User: The target is an acetyltransferase from Actinomycetes, and the binder is an antibody Fv.
Target sequence: MTQDDTTWRLMREDVLLGTITVEDTDFPWMYGRFTAEPAFAEVKPWFDAVRETMAAEVYDQRFDAAYAPIARTLTLVSPSGPVADFLLHIDGTTAWFR
Starting heavy and light chains: VH: EVQLVESGGGLVQPGGSLRLSCAASGFTSKNLGIHWVRQAPGKGLEWVAVVNSRISYTNYADSVKGRFTISADTSKNTAYLQMNSLRAEDTAVYYCSRTSSDGGAGFFYWGQGTLVTVSS VL: DIQMTQSPSSLSASVGDRVTITCRASQDIKNELAWYQQKPGKAPKLLIYSATSLQSGVPSRFSGSRSGTDFTLTISSLQPEDFATYYCQQWYDYLFRATFGQGTKVEIK

Backbone model:
């Protein structure tokens, strides 16, 4: 059973895409284990595209374009409620965000 | 007590190689985010490289990309900076630094530095 | 790349003076900025994190503030031990790059 203080939810409107169990903090970043729900498959390519821009060291504009659908359509919900802004990376079962 | 200790600095000819070590002790969490920061004599601080072993990520300043390789051995709580094709402008004191896993953002921990001198 | 432009490059002041040092970021970095003090022959020391938060053990005469992309370090009443070089540094970069300002050398008159 995950503690409420460590569990964050990734949502598309009212659909749960997955959960992040926070394991470490290295401010400003939080690091955790991502557990995907089946619906995550629809948005996984967005996170993969962001990771590709990091590996290729592309300009900020290309990162911004890759991140736009995540920022525009998804909500990250902390234990105390939705957050206004977030920068979320997901790679398999690893997530890090701020 | 939390400590970072750099070693491996010395005098080297241009085109040569050195391997720096950053040994961490007293940390209770996994070896997350270790950075190298250098300071040429009389100059300011320049960020050099990062290894983040939690997410298997590395990155480098443009000035060293392709010549320097950063790595970590988490079983030894040690990060390494392999410096190849050294140039005179790489002469600097090299610091390793780390954020706090239970504090705020910033380089909370710094070693005392190790001097690299690249001179013919 | 996020660039940090720090000014002035140096200043001279008397004990008791209010000193301000500024950093400008080349883009919005929110509050993700730290300030460091460095004395000759020593490693840098963290003073301020998250733009305005005072690190433990740092005297209360040090403070940080933000207005948009402009960040200010203030020493409200300069002391002899504050002779040092000060650096700002951003923590916003999503590629984990940690860019520093050029530094400000504070000299006591």
């Amino acid at each position: 059973m995950t503690q409420d203080d460590t569990t964050w939810r990734l949502m598309r409107e009212d659909v749960l895409l997955g959960t992040i169990t926070v394991e470490d903090t290295d401010f400003p970043w939080m690091y955790g284990r991502f557990t995907a729900e089946p619906a995550f498959a629809e948005v996984k390519p967005w996170f993969d595209a962001v990771r590709e821009t990091m590996a290729a060291e592309v300009y900020d504009q290309r990162f911004d374009a890759a991140y736009a659908p995540i920022a525009r359509t998804l909500t990250l919900v902390s234990p105390s409620g939705p957050v206004a802004d977030f920068l979320l990376h997901i790679d398999g079962t690893t997530a890090w965000f701020r | 007590e939390v400590q970072l200790v750099e070693s491996g600095g010395g005098l080297v000819q241009p085109g040569g190689s050195l391997r720096l070590s950053c040994a961490a002790s007293g940390f209770t969490s996994k070896n997350l985010g270790i950075h190298w920061v250098r300071q040429a004599p009389g100059k300011g601080l320049e960020w050099v490289a990062v290894v983040n072993s939690r997410i298997s990520y590395t990155n480098y300043a443009d000035s060293v990309k392709g010549r320097f390789t950063i790595s970590a051995d988490t079983s030894k709580n040690t990060a390494y900076l392999q410096m190849n094709s050294l140039r005179a402008e790489d002469t600097a004191v090299y610091y390793c630094s780390r954020t706090s896993s239970d504090g705020g953002a910033g380089f909370f921990y710094w070693g005392q530095g190790t001097l690299v001198t690249v001179s013919s | 790349d996020i660039q940090m432009t720090q000014s002035p490059s140096s200043l001279s002041a008397s004990v008791g003076d209010r000193v301000t040092i500024t950093c400008r970021a080349s883009q919005d970095i929110k509050n993700e900025l730290a300030w460091y003090q460095q004395k000759p022959g020593k490693a840098p020391k963290l003073l301020i994190y998250s733009a305005t938060s005072l690190q433990s053990g740092v005297p209360s005469r040090f403070s940080g503030s933000r207005s948009g992309t402009d960040f200010t370090l203030t020493i409200s009443s300069l002391q002899p031990e504050d002779f040092a070089t000060y650096y700002c540094q951003q923590w916003y970069d999503y590629l984990f790059r940690a860019t520093f300002g050029q530094g400000t050398k504070v000299e006591i008159k």
What is the site like?

Reply: An acidic stretch, Glu23, Asp24 and Asp26, adjoins aromatic Phe27, Trp29, Tyr31 and Trp96 and faces the heavy chain. The light chain meets target Arg98 and the helical Met54 and Phe63. All structures and binding changes here are computed by a model, not measured. Numbering is sequential along each chain, and residues not marked heavy or light are the target's. Each mutant is compared with the template, the best design so far.

User: Is binding enhanced by glycine in place of heavy Ser29 and glutamate in place of heavy Asp102? Neither original touches the target steadily.

Reply: Yes, predicted binding is enhanced, and this mutant becomes the template. The glycine grazes Asp24, the glutamate makes no steady contact, and heavy Ala105 leaves Phe27. These contacts don't explain the gain.

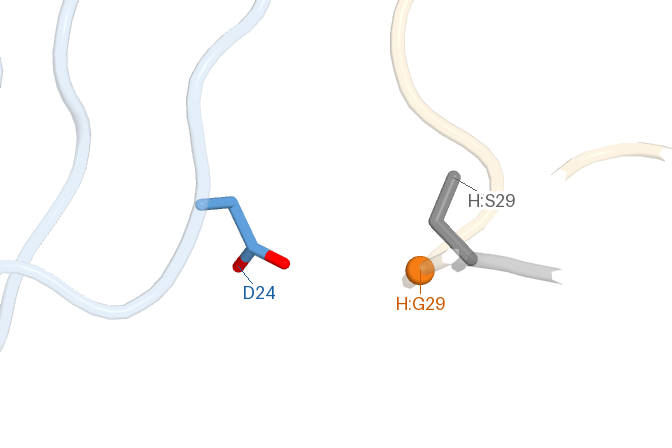
Glycine in place of heavy Ser29 near Asp24, with old side chains gray, new ones orange and target residues blue. In every panel, a dashed line is a polar contact in that particular model; the text counts only contacts that most of the models share.

User: Heavy Leu32 and Gly33 lie by Asp26, heavy Arg54 pairs with Glu23 and Asp24, and heavy Ile55 rests on Tyr31 and Trp96. What happens with glutamine, leucine, proline and alanine in their respective places?

Reply: Predicted binding decreases sharply, so the template stays. The model finds no reliable pose. Lost charge pairing or a proline-distorted CDR-H2 could be responsible, but four simultaneous replacements obscure the cause.

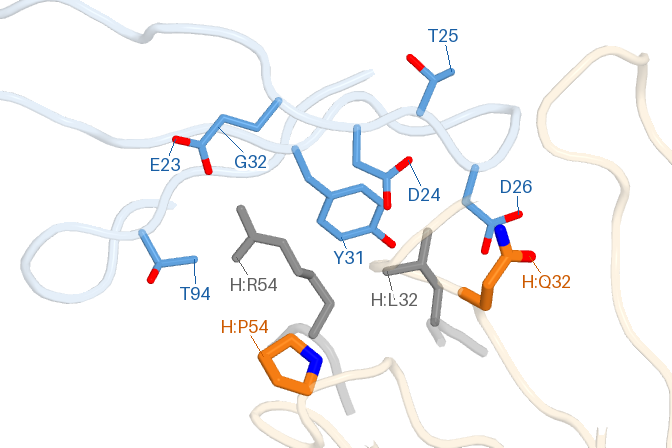
Proline at heavy 54 and glutamine at heavy 32, with Glu23, Asp24, Asp26 and Tyr31.

User: Heavy Arg54 has those salt bridges, heavy Gly103 brushes Phe27, light Tyr94 touches Phe63 and light Leu95 touches Met54. Are methionine, proline, lysine and tryptophan in their respective places bad news?

Reply: No, good news: predicted binding rises, and all four enter the template. The methionine lies against Glu23, Tyr31 and Gly32, while heavy Lys30 now pairs with Glu23. The proline still brushes Phe27. The lysine reaches Phe63 and Leu87, and the tryptophan spans Met54, Asp60 and Phe63. Broader hydrophobic coverage may help, though no replacement is isolated.

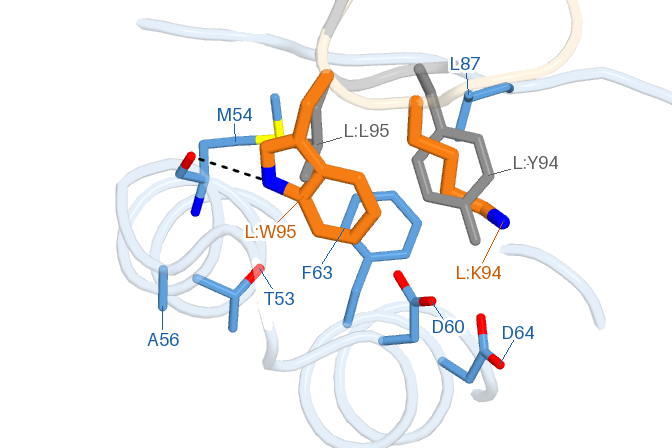
Lysine at light 94 and tryptophan at light 95, with Met54, Asp60, Phe63 and Leu87.

User: Heavy Asn52 hydrogen-bonds to Tyr31, heavy Arg98 pairs with Asp24 and Asp26, heavy Thr99 bonds to Asp26 and Phe27, and light Ser50 skims Phe27. Should I worry about leucine, tyrosine, tyrosine and aspartate in their respective places?

Reply: Yes, binding is predicted to worsen greatly, and the template stands. The aspartate settles against Phe27, but the leucine and tyrosines hardly engage the target. Stripping polar partners from the acidic stretch is probably costly.

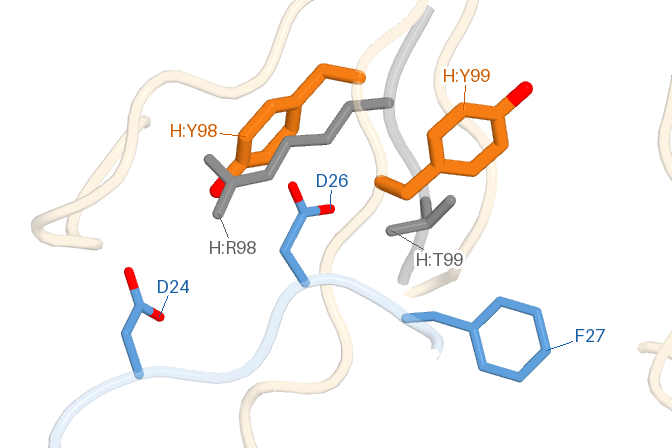
Tyrosines at heavy 98 and 99, with Asp24, Asp26 and Phe27.

User: Heavy Gly29 and Asn31 lie by Asp24, heavy Asn52 bonds to Tyr31, and light Trp95 spans Met54, Asp60 and Phe63. Is the effect of serine, serine, isoleucine and threonine in their respective places positive, negative or null?

Reply: Strongly negative in the model, so none is kept. Both serines hydrogen-bond to the acidic stretch and the isoleucine touches Tyr31, but the threonine reaches only Tyr59, and heavy Lys30 loses Glu23. Giving up the tryptophan's broad ring plausibly contributes.

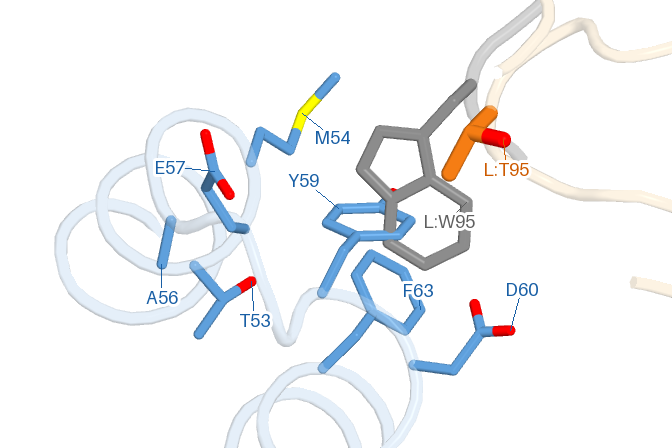
Threonine in place of light Trp95, with Met54, Tyr59, Asp60 and Phe63.

User: Is it true that leucine in place of heavy Ile55, which sits against Tyr31 and Trp96, leaves binding unaffected?

Reply: No, predicted binding drops, and isoleucine stays. Leucine touches the same rings, but other contacts loosen, including the salt bridge from heavy Arg98 to Asp24. Isoleucine's branch near the backbone may position the loop better.

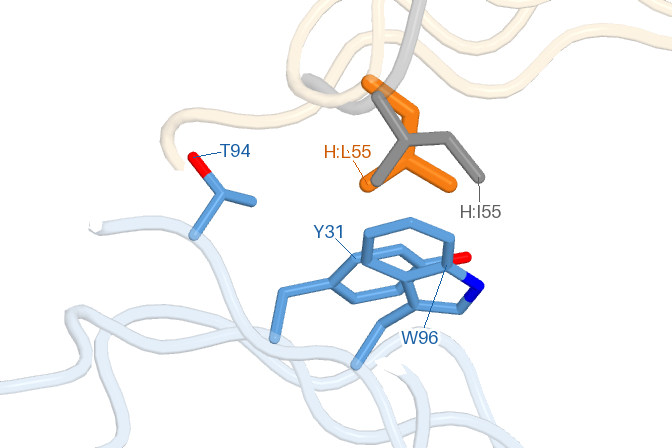
Leucine in place of heavy Ile55, with Tyr31, Thr94 and Trp96.

User: Heavy Met54 lies against Glu23, Tyr31 and Gly32, and heavy Thr99 bonds to Asp26 and Phe27. Does arginine in place of each enhance binding?

Reply: No, predicted binding is diminished, leaving the template unchanged. Heavy Arg54 pairs with Glu23 and Asp24, and heavy Arg99 with Asp26, but heavy Lys30 loses its hold on Glu23 and Asp24. The new salt bridges may merely displace existing interactions.

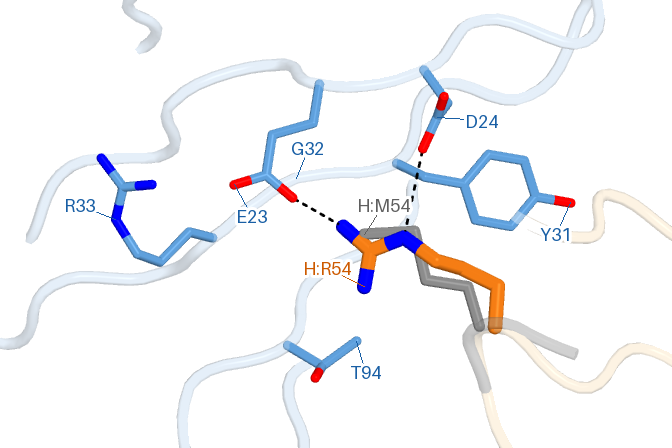
Arginine in place of heavy Met54, with Glu23, Asp24 and Tyr31.

User: What happens with those two arginines plus serine in place of heavy Gly33, which grazes Asp26, and valine in place of heavy Asn52, which bonds to Tyr31?

Reply: Predicted binding increases, and all four join the template. The serine hydrogen-bonds to Asp26 and the valine rests on Tyr31. Heavy Arg54 forms its salt bridges, while heavy Arg99 now lies along Asp26 and Pro28. Since the arginines alone fare worse, the serine, the valine or both make the difference, perhaps by seating the loops differently.

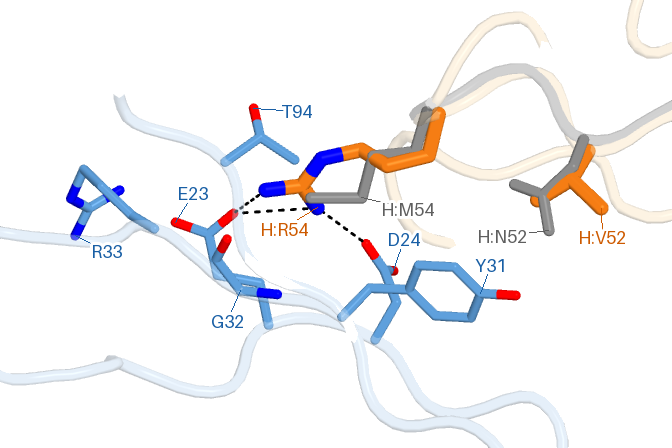
Arginine at heavy 54 and valine at heavy 52, with Glu23, Asp24 and Tyr31.

User: Is aspartate in place of light Trp91, which has a backbone hydrogen bond with target Arg98, bad news?

Reply: No, predicted binding rises, giving a new template. The backbone bond survives, heavy Arg98 gains a salt bridge to Asp26, and heavy Ala105 meets Pro28. A negative charge may suit the nearby target arginine, though the aspartate forms no salt bridge with it.

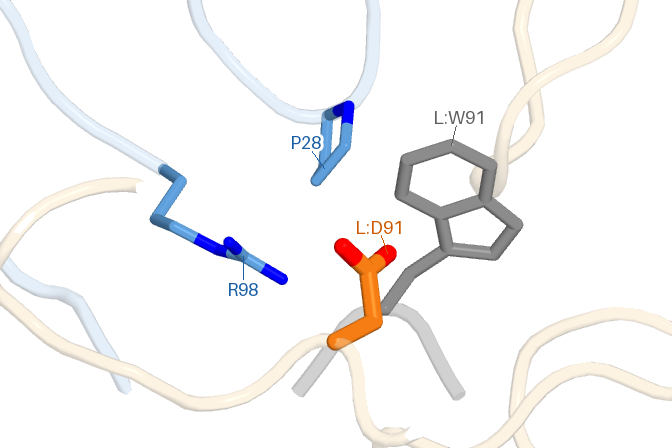
Aspartate in place of light Trp91, with target Pro28 and Arg98.

User: Heavy Arg54 pairs with Glu23 and Asp24. In the light chain, Asp93 has no steady contact, Lys94 touches Phe63 and Leu87, and Phe96 touches Trp29. Should methionine, alanine, arginine and methionine in their respective places worry me?

Reply: Yes, binding is predicted to worsen, so the template holds. The arginine pairs with Asp64, the alanine grazes Trp29 and Asp60, and the light methionine retains Trp29. The heavy methionine cannot form the salt bridges, which may matter more in this template than earlier.

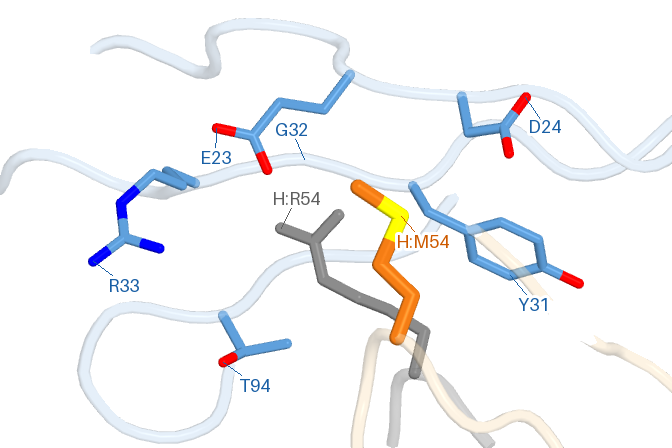
Methionine in place of heavy Arg54, with Glu23, Asp24 and Tyr31.

User: Is serine in place of that same heavy Arg54, with methionine in place of light Arg97, which lies against Tyr59, positive, negative or null?

Reply: Negative, by prediction, and both arginines remain. The serine only skims Tyr31, and the methionine loses Tyr59. Either loss could account for the decline.

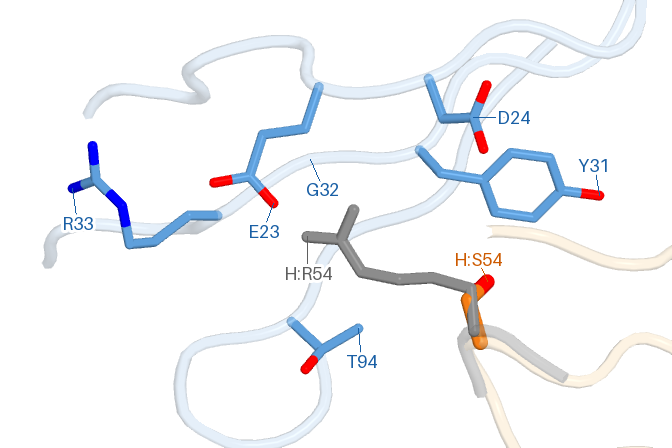
Serine in place of heavy Arg54, with Glu23, Asp24 and Tyr31.

User: Heavy Arg54 holds the two acids, heavy Ile55 touches Tyr31 and Trp96, heavy Ser101 has a backbone bond with Thr25, and light Arg97 meets Tyr59. Do lysine, phenylalanine, threonine and glutamine in their respective places leave binding unaffected?

Reply: No, predicted binding drops steeply, and the template is retained. The lysine keeps both salt bridges, the threonine keeps its bond and the phenylalanine adds Thr94, while the glutamine loses Tyr59. The contacts hardly explain so large a fall, though the ring may fit poorly, as leucine seems to.

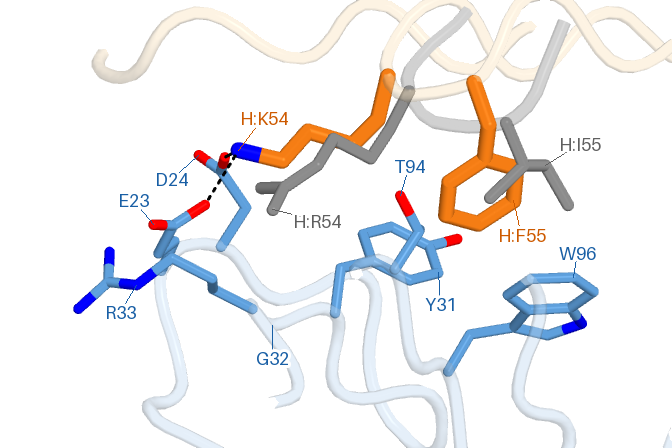
Lysine at heavy 54 and phenylalanine at heavy 55, with Glu23, Asp24, Tyr31 and Trp96.

User: Is binding enhanced by serine in place of heavy Asn31, which touches Asp24, and tyrosine in place of light Lys94, which touches Phe63 and Leu87?

Reply: No, predicted binding is diminished, so neither is kept. The serine hydrogen-bonds to Asp24, and the tyrosine touches what lysine does. Heavy Lys30 loses its bond to Asp24 and heavy Arg54 its packing against Glu23, suggesting a looser grip there.

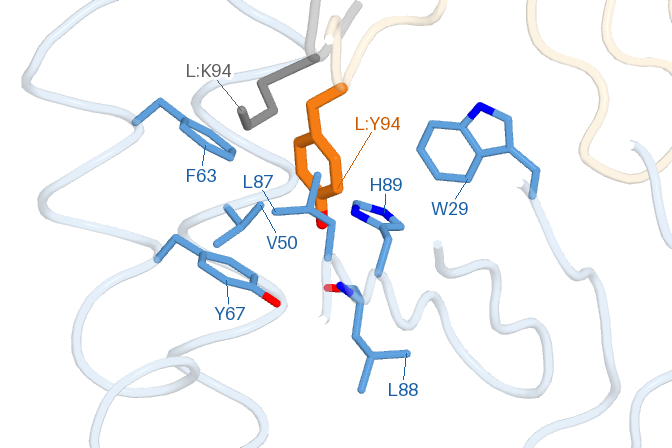
Tyrosine in place of light Lys94, with Phe63 and Leu87.

User: What happens with that pair plus alanine in place of heavy Arg99, which runs along Asp26 to Trp29, and threonine in place of heavy Ser100, backbone-bonded to Phe27?

Reply: Predicted binding decreases greatly, and the template stays. The serine shifts to Asp26, and the tyrosine gains neighbours including Val50, Tyr67 and His89, but the alanine and threonine merely brush Phe27. The loosened CDR-H3 probably explains the deeper fall.

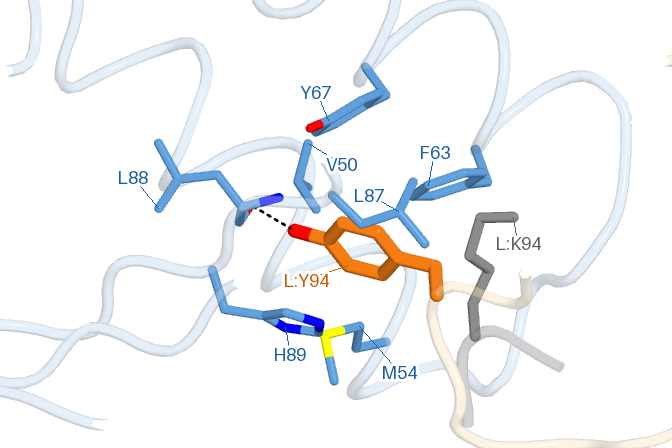
Tyrosine in place of light Lys94, with Val50, Phe63, Tyr67 and His89.

User: Heavy Pro103 rests on Phe27, and light Trp95 covers Met54, Tyr59 and Phe63. Are glycine and serine in their respective places bad news?

Reply: Yes, predicted binding suffers badly, and both are discarded. The glycine scarcely reaches Phe27, and the serine retains only Tyr59, like threonine earlier. Lost hydrophobic cover and a floppier CDR-H3 may both contribute.

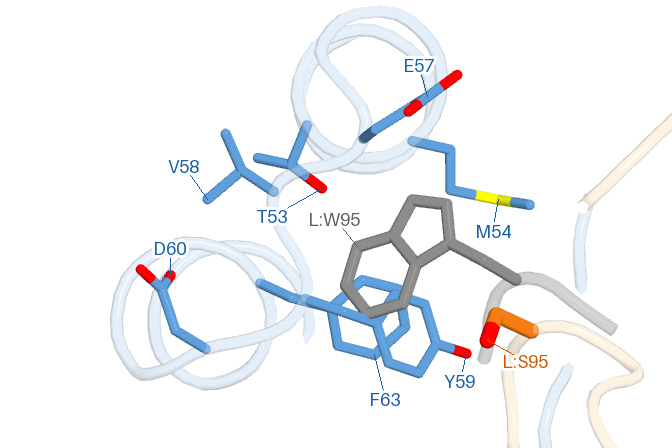
Serine in place of light Trp95, with Met54, Tyr59 and Phe63.

User: Which design is best overall, and what does this target want?

Reply: The template that gains light Asp91 is best, with a confidently modelled interface and far better predicted binding than the start.
Final sequence: VH: EVQLVESGGGLVQPGGSLRLSCAASGFTGKNLSIHWVRQAPGKGLEWVAVVVSRISYTNYADSVKGRFTISADTSKNTAYLQMNSLRAEDTAVYYCSRRSSEPGAGFFYWGQGTLVTVSS VL: DIQMTQSPSSLSASVGDRVTITCRASQDIKNELAWYQQKPGKAPKLLIYSATSLQSGVPSRFSGSRSGTDFTLTISSLQPEDFATYYCQQDYDKWFRATFGQGTKVEIK

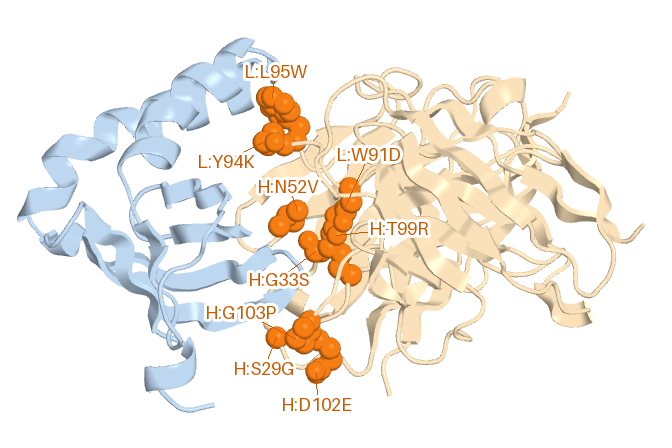
The final complex, with the target pale blue, the binder pale orange and side chains that differ from the start as orange spheres.

At the acidic stretch, the predictions favor arginines at heavy 54 and 98 and a hydrogen-bonding serine at heavy 33, with heavy Arg99 and Pro103 against the Phe27 loop. At Tyr31 they favor compact, branched heavy Val52 and Ile55. On the light chain, they favor tryptophan at 95 over Met54 and Phe63, long side chains at 94 and 97, as lysine and arginine, and aspartate at 91 near target Arg98.

They disfavor leucine at heavy 55, small polar residues at light 95, and adding salt bridges without regard to neighbouring residues. Only the preferences at heavy 55 and light 91 rest on single replacements; the others are inferred from combinations.